# Minibinder variants against a Phytophthora retrotransposon gag domain-containing protein

The target was a retrotransposon gag domain-containing protein from Phytophthora.

Target sequence: MTSKTFQAGTTVFTYKPYVNASALEDFNEKASLSTRIRWLEKFQSMAVQGGWSDKMHIYEMRLKLPSSARDWRYNLDEDVRHSWKRFLKAFQEKYCKARTS

Starting minibinder: PLSPKQRRRLRLLARLGAMAKAVAKQGSAASYLYNLMANLNMAEIMSLIQSDDEEVVDFFDTFGDDSNEGDSDALIVFIRILDKRMARQ

Predicted structure:
Amino acid sequence: MTSKTFQAGTTVFTYKPYVNASALEDFNEKASLSTRIRWLEKFQSMAVQGGWSDKMHIYEMRLKLPSSARDWRYNLDEDVRHSWKRFLKAFQEKYCKARTS
Amino acid sequence: PLSPKQRRRLRLLARLGAMAKAVAKQGSAASYLYNLMANLNMAEIMSLIQSDDEEVVDFFDTFGDDSNEGDSDALIVFIRILDKRMARQ
């Protein structure tokens, strides 16, 4: 994979290979714990392969969430929703841990 | 008149257009889509920033601030959106 650096006005950017996010299925919140954890591992692997920015993580994750998880996401604080690190922590607590009452 | 949110979206598309022109100059097989982005007319731009298409709204919600963090990813995502929209027409 080869990346190239470009300049557009004062902006410098790197063109990166596109990773086909459609290769990963939509998140299934009703799947087993192990399946949910494996799904997240696959998502993170795609993100590493694509060199994704935090905004790219947020964008692609939103696209894979079913409606109930999108509702859950909508109810998060704005600073959590717009921070990949904080969102990921919340997502793992909600969906990637053994159920607790 | 454009809302503050729509103005931010317009500014994003202006940045992406400049980037698309830079990429298209490479003359690669992928340059068709980058040229499509670079050559959007004002009517097409207005349609995009005012769109209620869920995919377009999600894109602008995520990338449509005045920070240029992640603009290289935004360009990739946006040309994919344009490609899908052209296929639907």

All structures and binding outcomes here are computed predictions, with no experimental measurements behind them.

## 1. Gly27Asn

Gly27, in a binder loop, had no stable contact with the target. The mutant was predicted to bind better than the starting design and became the parent sequence. Asn27 only grazed target Phe13 and Thr14, but the pose shifted, bringing binder Asp58 and Phe59 against target Tyr59, and binder Leu75 against target Phe13. The benefit may therefore have been indirect.

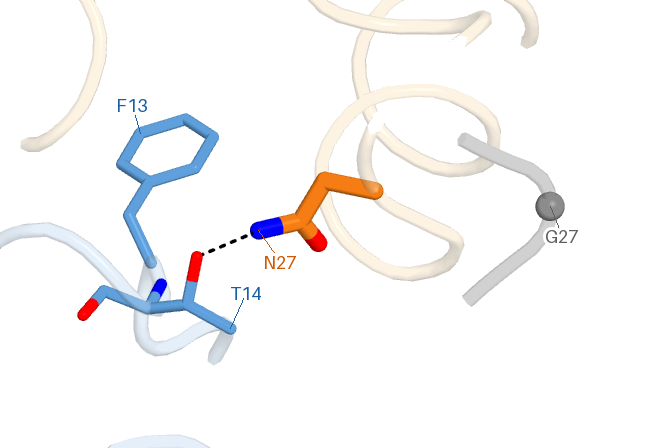
Gly27Asn near target Phe13 and Thr14 (blue), with the old residue in gray, the new one in orange and the old binder laid onto the new pose. The close-ups each come from a single predicted structure, whose polar contacts are dashed; the text counts only contacts that most of the models share.

## 2. Glu69Tyr

Binder loop residue Glu69 lay against target Lys55, holding it by a salt bridge and a backbone hydrogen bond. Predicted binding was greatly diminished by the edit, and the parent sequence stayed. No reliable pose emerged, but the lost negative charge beside that lysine was a plausible cause.

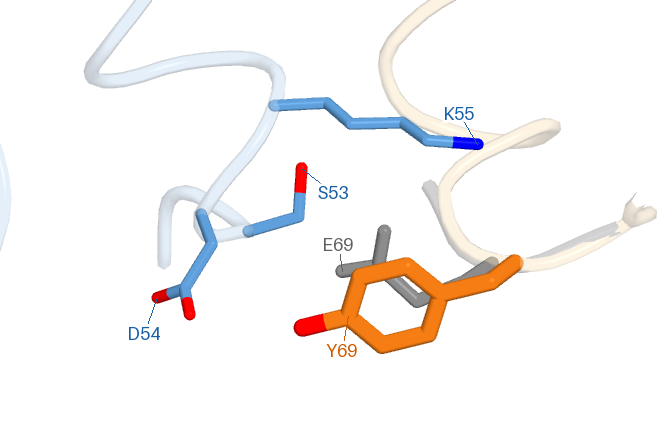
Glu69Tyr laid onto the earlier pose, beside target Ser53, Asp54 and Lys55.

## 3. Phe63Ala + Ile76Phe

Phe63, in binder helix 4, rested against target Lys55, Met56 and Tyr59, while Ile76 in helix 5 had no lasting contact. The pair was a heavy loser in predicted binding and was dropped. The binder could not be placed with confidence. Removing the Phe63 ring may have left a gap, though neither edit was tested alone.

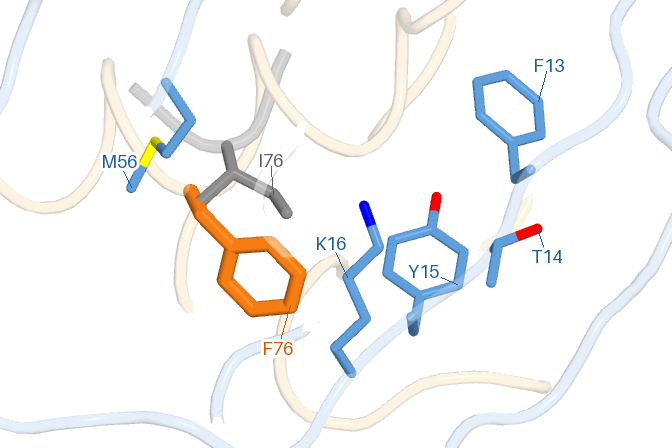
Ile76Phe near target Phe13, Tyr15, Lys16 and Met56.

## 4. Phe63Tyr + Ser67Glu

Binder Phe63 met target Lys55, Met56 and Tyr59, and loop residue Ser67 brushed the same lysine. The mutant was modelled as a severely compromised binder and was not kept. It had no dependable pose. The added hydroxyl may have suited the largely nonpolar patch poorly, but Glu67 could also have contributed.

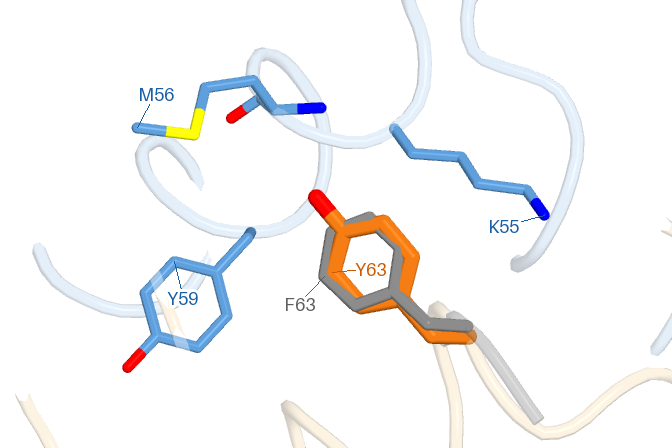
Phe63Tyr with target Lys55, Met56 and Tyr59.

## 5. Asp58Tyr + Ser72Leu

Asp58, in binder helix 4, touched target Tyr59 and formed a salt bridge with target Arg62. Ser72, in helix 5, grazed target Lys16. Affinity was estimated to be close to that of the parent sequence, which was retained. Tyr58 leaned on the arginine without a salt bridge, while Leu72 met target Phe13 and Lys16, so new packing may have offset the losses.

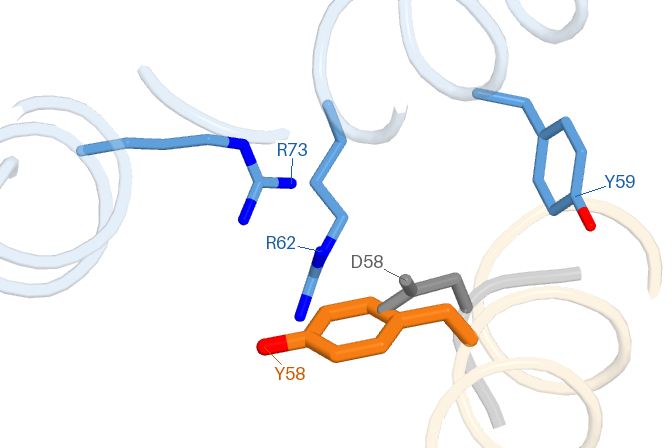
Asp58Tyr beside target Tyr59, Arg62 and Arg73.

## 6. Ala30Leu + Thr62Ile

Binder loop residue Ala30 had no stable contact, and Thr62 in helix 4 sat against target Lys55, Ile58 and Tyr59. This mutant was predicted to bind better and became the parent sequence. Leu30 reached target Tyr15, and Ile62 kept the threonine's neighbours while replacing its hydroxyl with hydrocarbon. Either edit could have helped by burying more nonpolar surface.

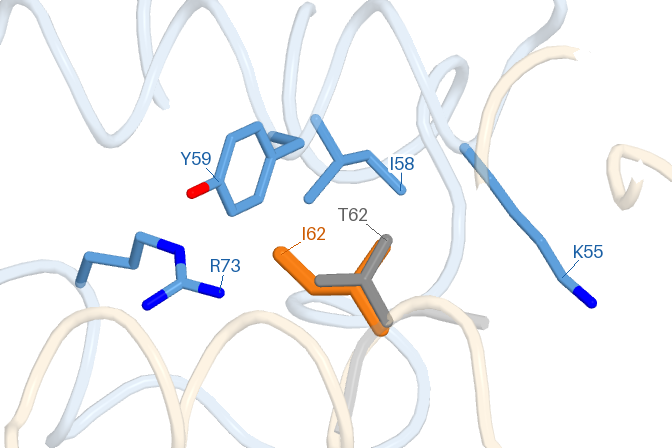
Thr62Ile among target Lys55, Ile58, Tyr59 and Arg73.

## 7. Asp61Glu + Phe63Pro

In binder helix 4, Asp61 paired with target Arg81 and hydrogen-bonded to target His82, while Phe63 covered target Lys55, Met56 and Tyr59. Computed binding was sharply diminished, and the edits were discarded. In a shifted pose, both new residues touched only target His82. Proline probably disturbed the helix as well as removing the aromatic ring.

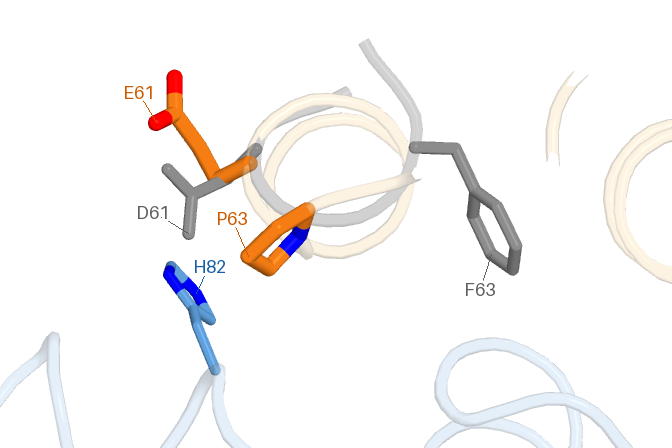
Asp61Glu + Phe63Pro near target His82, with the old binder laid onto the new pose.

## 8. Ile62Val + Arg80Tyr

Binder Ile62 contacted target Lys55, Ile58 and Tyr59, and Arg80 in helix 5 formed a salt bridge with target Glu60. The pair lost to the parent sequence in predicted binding and was dropped. Val62 kept the same neighbours, while Tyr80 traded the salt bridge for contact with target Tyr18. Looser packing or the missing charge could explain the decline.

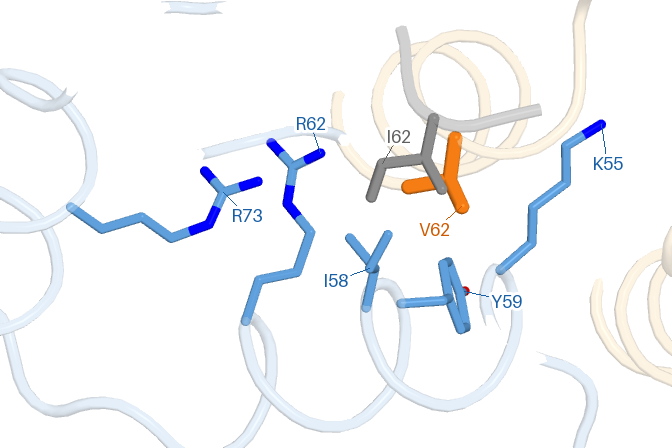
Ile62Val with target Lys55, Ile58, Tyr59 and Arg62.

## 9. Asp58Glu + Asp73Ala

Binder Asp58 engaged target Arg62, Arg73 and Tyr74. Asp73, in binder helix 5, paired with target Lys16, hydrogen-bonded to the side chain and backbone of target Ser53, and touched target Met56. The mutant behaved in the predictions as a much poorer binder and was set aside. Glu58 preserved its contacts, whereas Ala73 kept only the methionine, pointing to the lost Asp73 carboxylate as the likelier cause.

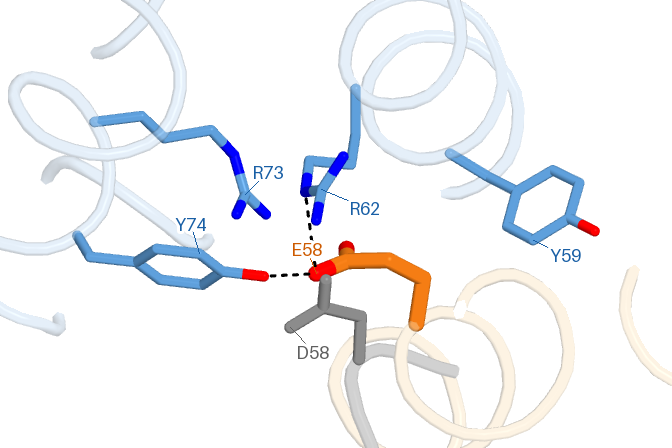
Asp58Glu beside target Tyr59, Arg62, Arg73 and Tyr74.

## 10. Ala22Ile + Ile62Asp

Ala22, in binder helix 1, touched target Phe6 and Ala8, and binder Ile62 lay against target Lys55, Ile58 and Tyr59. Estimated affinity fell far below that of the parent sequence, which stayed. The pose moved and Ile22 found no lasting partner. Asp62 paired with target Arg62, but binder Glu54 lost its salt bridges to target Arg62 and Arg70. A charge probably fitted badly where isoleucine had been.

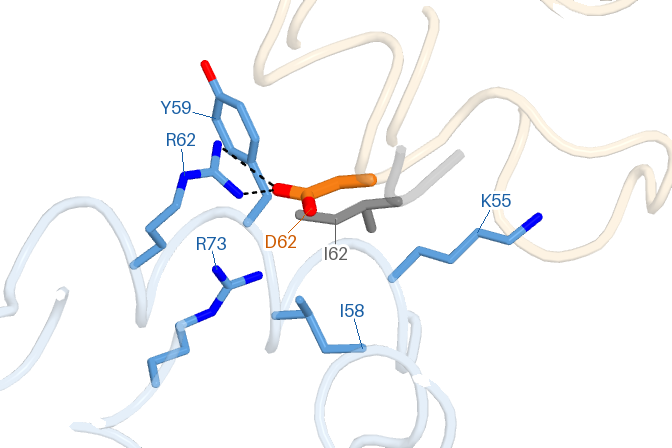
Ile62Asp among target Lys55, Ile58, Tyr59 and Arg62.

## 11. Met19Arg + Val23Ile

In binder helix 1, Met19 had no stable contact and Val23 met target Phe6 and Phe13. The mutant was predicted to bind better and became the parent sequence. The pose shifted, with Ile23 resting on target Tyr15 and Arg19 just reaching it. Binder Phe59 gained contact with target Tyr59, and binder Ile76 with target Lys16. Better overall seating may explain the gain, which could not be assigned to either edit.

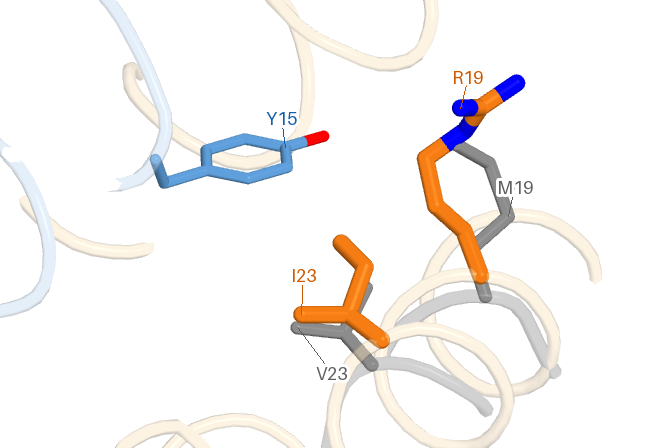
Met19Arg + Val23Ile near target Tyr15, with the old binder laid onto the new pose.

## 12. Leu75Tyr + Ile76Trp

In binder helix 5, Leu75 grazed target Tyr15, and Ile76 lay against target Tyr15 and Lys16. Predicted binding was diminished, so neither edit was kept. Tyr75 made no lasting contact, and Trp76 retained only the target tyrosine, which binder Ile23 lost as the pose shifted. The larger rings may have crowded this area.

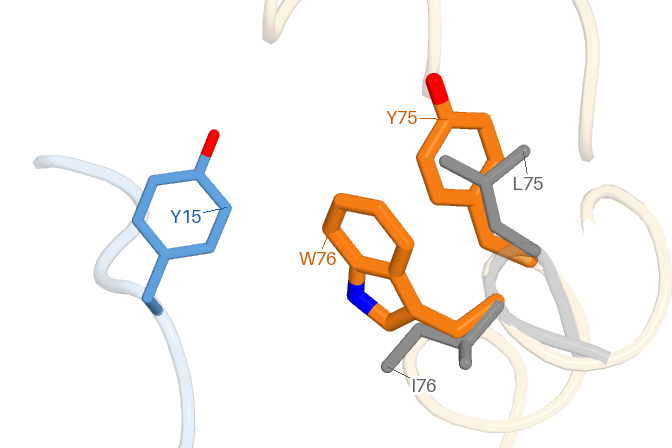
Leu75Tyr + Ile76Trp near target Tyr15, with the old binder laid onto the new pose.

## 13. Asp65Ala + Asp73Glu

Binder loop residue Asp65 paired with target Lys55, and binder Asp73 held target Lys16, Ser53 and Met56. The mutant was a loser in computed binding and was dropped. In an altered pose, Glu73 kept the serine hydrogen bonds, but both edited positions lost their lysine salt bridges. Weaker charge pairing was the likely cost.

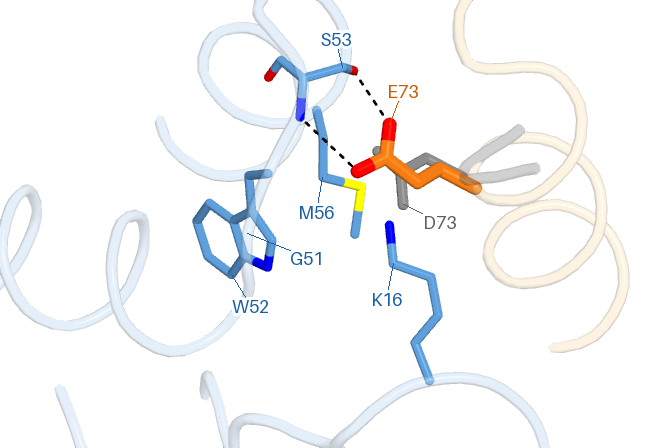
Asp73Glu beside target Lys16, Ser53 and Met56.

## 14. Arg19Val + Gly70Gln

Binder Arg19 lightly touched target Tyr15, and loop residue Gly70 brushed target Ser53. The mutant was modelled as a badly compromised binder and was not retained. Val19 had no stable contact, while Gln70 hydrogen-bonded to target Ser53 and the backbone of target Lys55. The pose shifted, and binder Glu54 lost contacts with target Arg62 and Tyr74. Making room for glutamine may have cost more than its bonds returned.

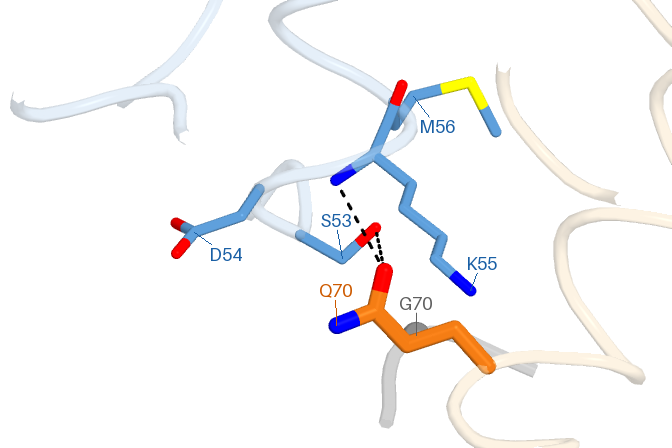
Gly70Gln near target Ser53, Asp54, Lys55 and Met56.

## 15. Tyr32Phe + Val77Thr

Tyr32, in binder helix 2, touched target Thr11, and Val77 in helix 5 met target Met56 and Tyr59. Affinity was estimated to be far lower than that of the parent sequence, which stayed. Phe32 moved to target Tyr15, and Thr77 lost the methionine. A hydroxyl in that nonpolar contact may have hurt, although the edits were not separated.

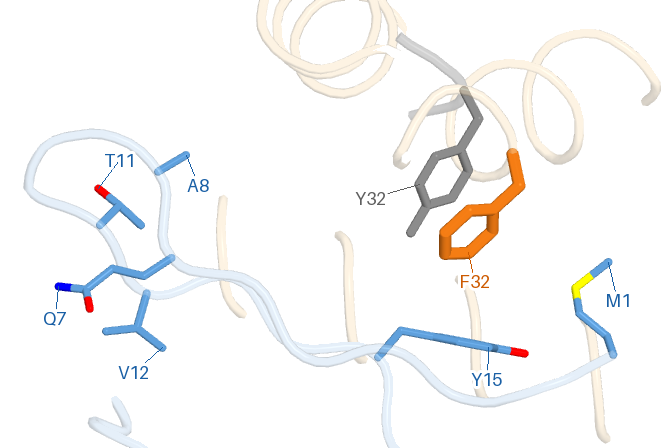
Tyr32Phe near target Ala8, Thr11, Val12 and Tyr15.

## 16. Phe63Tyr + Asp73Arg

Binder Phe63 rested on target Lys55, Met56 and Tyr59, and binder Asp73 engaged target Lys16, Ser53 and Met56. This mutant was predicted to bind far worse and was discarded. No trustworthy pose was found. Arginine would be expected to repel target Lys16, and the tyrosine hydroxyl may have added a penalty.

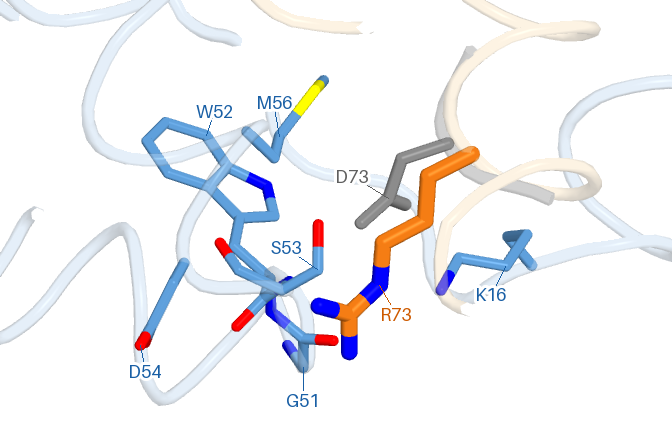
Asp73Arg laid onto the earlier pose, near target Lys16, Ser53 and Met56.

## 17. Asp65Tyr + Ser67Gln

Both binder loop residues held target Lys55, Asp65 by a salt bridge and Ser67 by a hydrogen bond. Modelled binding was greatly diminished, and the parent sequence stayed. As the pose shifted, Tyr65 met target Glu78 and His82, Gln67 had no steady partner, and binder Glu69 lost its backbone bond to the lysine. The loop's polar grip had probably loosened.

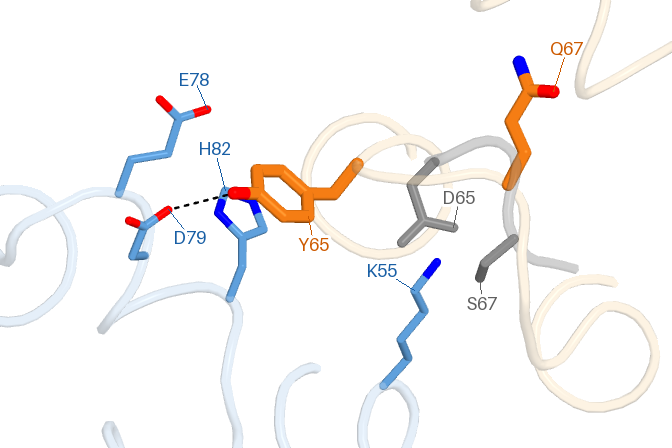
Asp65Tyr + Ser67Gln with target Lys55, Glu78 and His82.

## 18. Leu30Ala + Ile62Val

Binder Leu30 now touched target Thr11, and binder Ile62 still met target Lys55, Ile58 and Tyr59. The pair lost ground in predicted binding and was dropped. Ala30 no longer held the target, while Val62 kept its neighbours with less bulk. This fitted mutant 6 in suggesting that a larger nonpolar side chain helped at one or both positions.

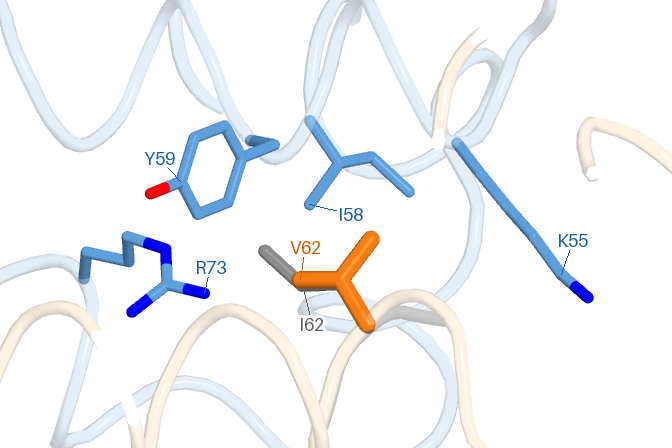
Ile62Val among target Lys55, Ile58, Tyr59 and Arg73.

## 19. Asp61Tyr

Binder Asp61 formed a salt bridge with target Arg81 and hydrogen bonds with target His82. The mutant behaved computationally as a far weaker binder and was not kept. Tyr61 still touched the histidine and hydrogen-bonded to target Glu78, but the original polar bonds vanished, as did those from binder Asp58 to target Arg73 and Tyr74. A short acid apparently suited this basic patch.

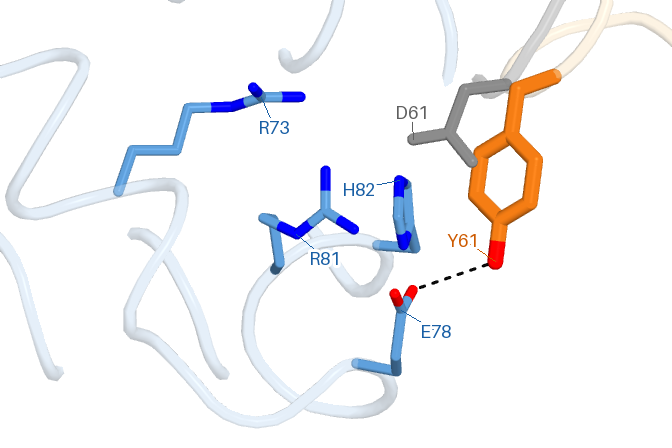
Asp61Tyr beside target Arg73, Glu78, Arg81 and His82.

## The best design and what the predictions favored

Mutant 11 ranked best overall, carrying Met19Arg + Val23Ile + Gly27Asn + Ala30Leu + Thr62Ile. It was predicted to bind far better than the start, with a confidently modelled interface.

Final sequence: PLSPKQRRRLRLLARLGARAKAIAKQNSALSYLYNLMANLNMAEIMSLIQSDDEEVVDFFDIFGDDSNEGDSDALIVFIRILDKRMARQ

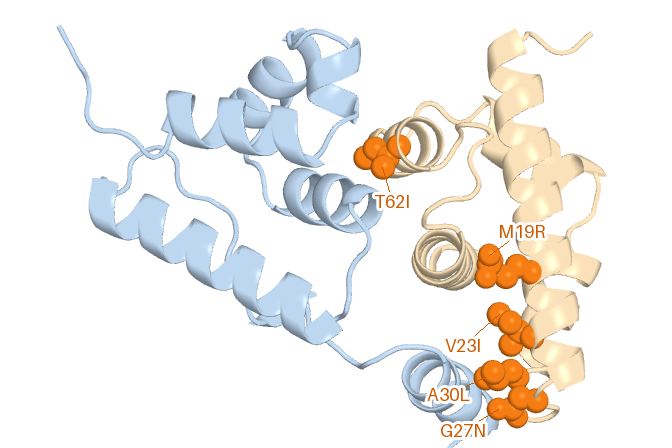
The final complex, with the target in pale blue, the binder in pale orange and side chains that differ from the start as orange spheres.

The predictions favored a nonpolar centre, with binder Ile62, Phe63 and Val77 covering the patch formed by target Lys55, Met56, Ile58 and Tyr59. Beside it, the better designs placed medium-sized aliphatic residues, binder Ile23, Leu30 and Ile76, against target Thr11 and Tyr15. Binder Asn27 was preferred to glycine despite little direct contact.

Around the centre, they favored acids facing the target's basic residues: binder Asp61 at target Arg81 and His82, binder Asp65 and Glu69 at target Lys55, and binder Asp73 at target Lys16 and the neighbouring Ser53. Single edits supported Asp61 and Glu69, while the others rested on paired edits. Binder Asp58 appeared more tolerant.

The predictions argued against removing or reversing the favored charges, putting smaller or more polar residues in the centre, placing proline at binder position 63, and adding bulky rings at binder positions 75 and 76 or a glutamine at position 70.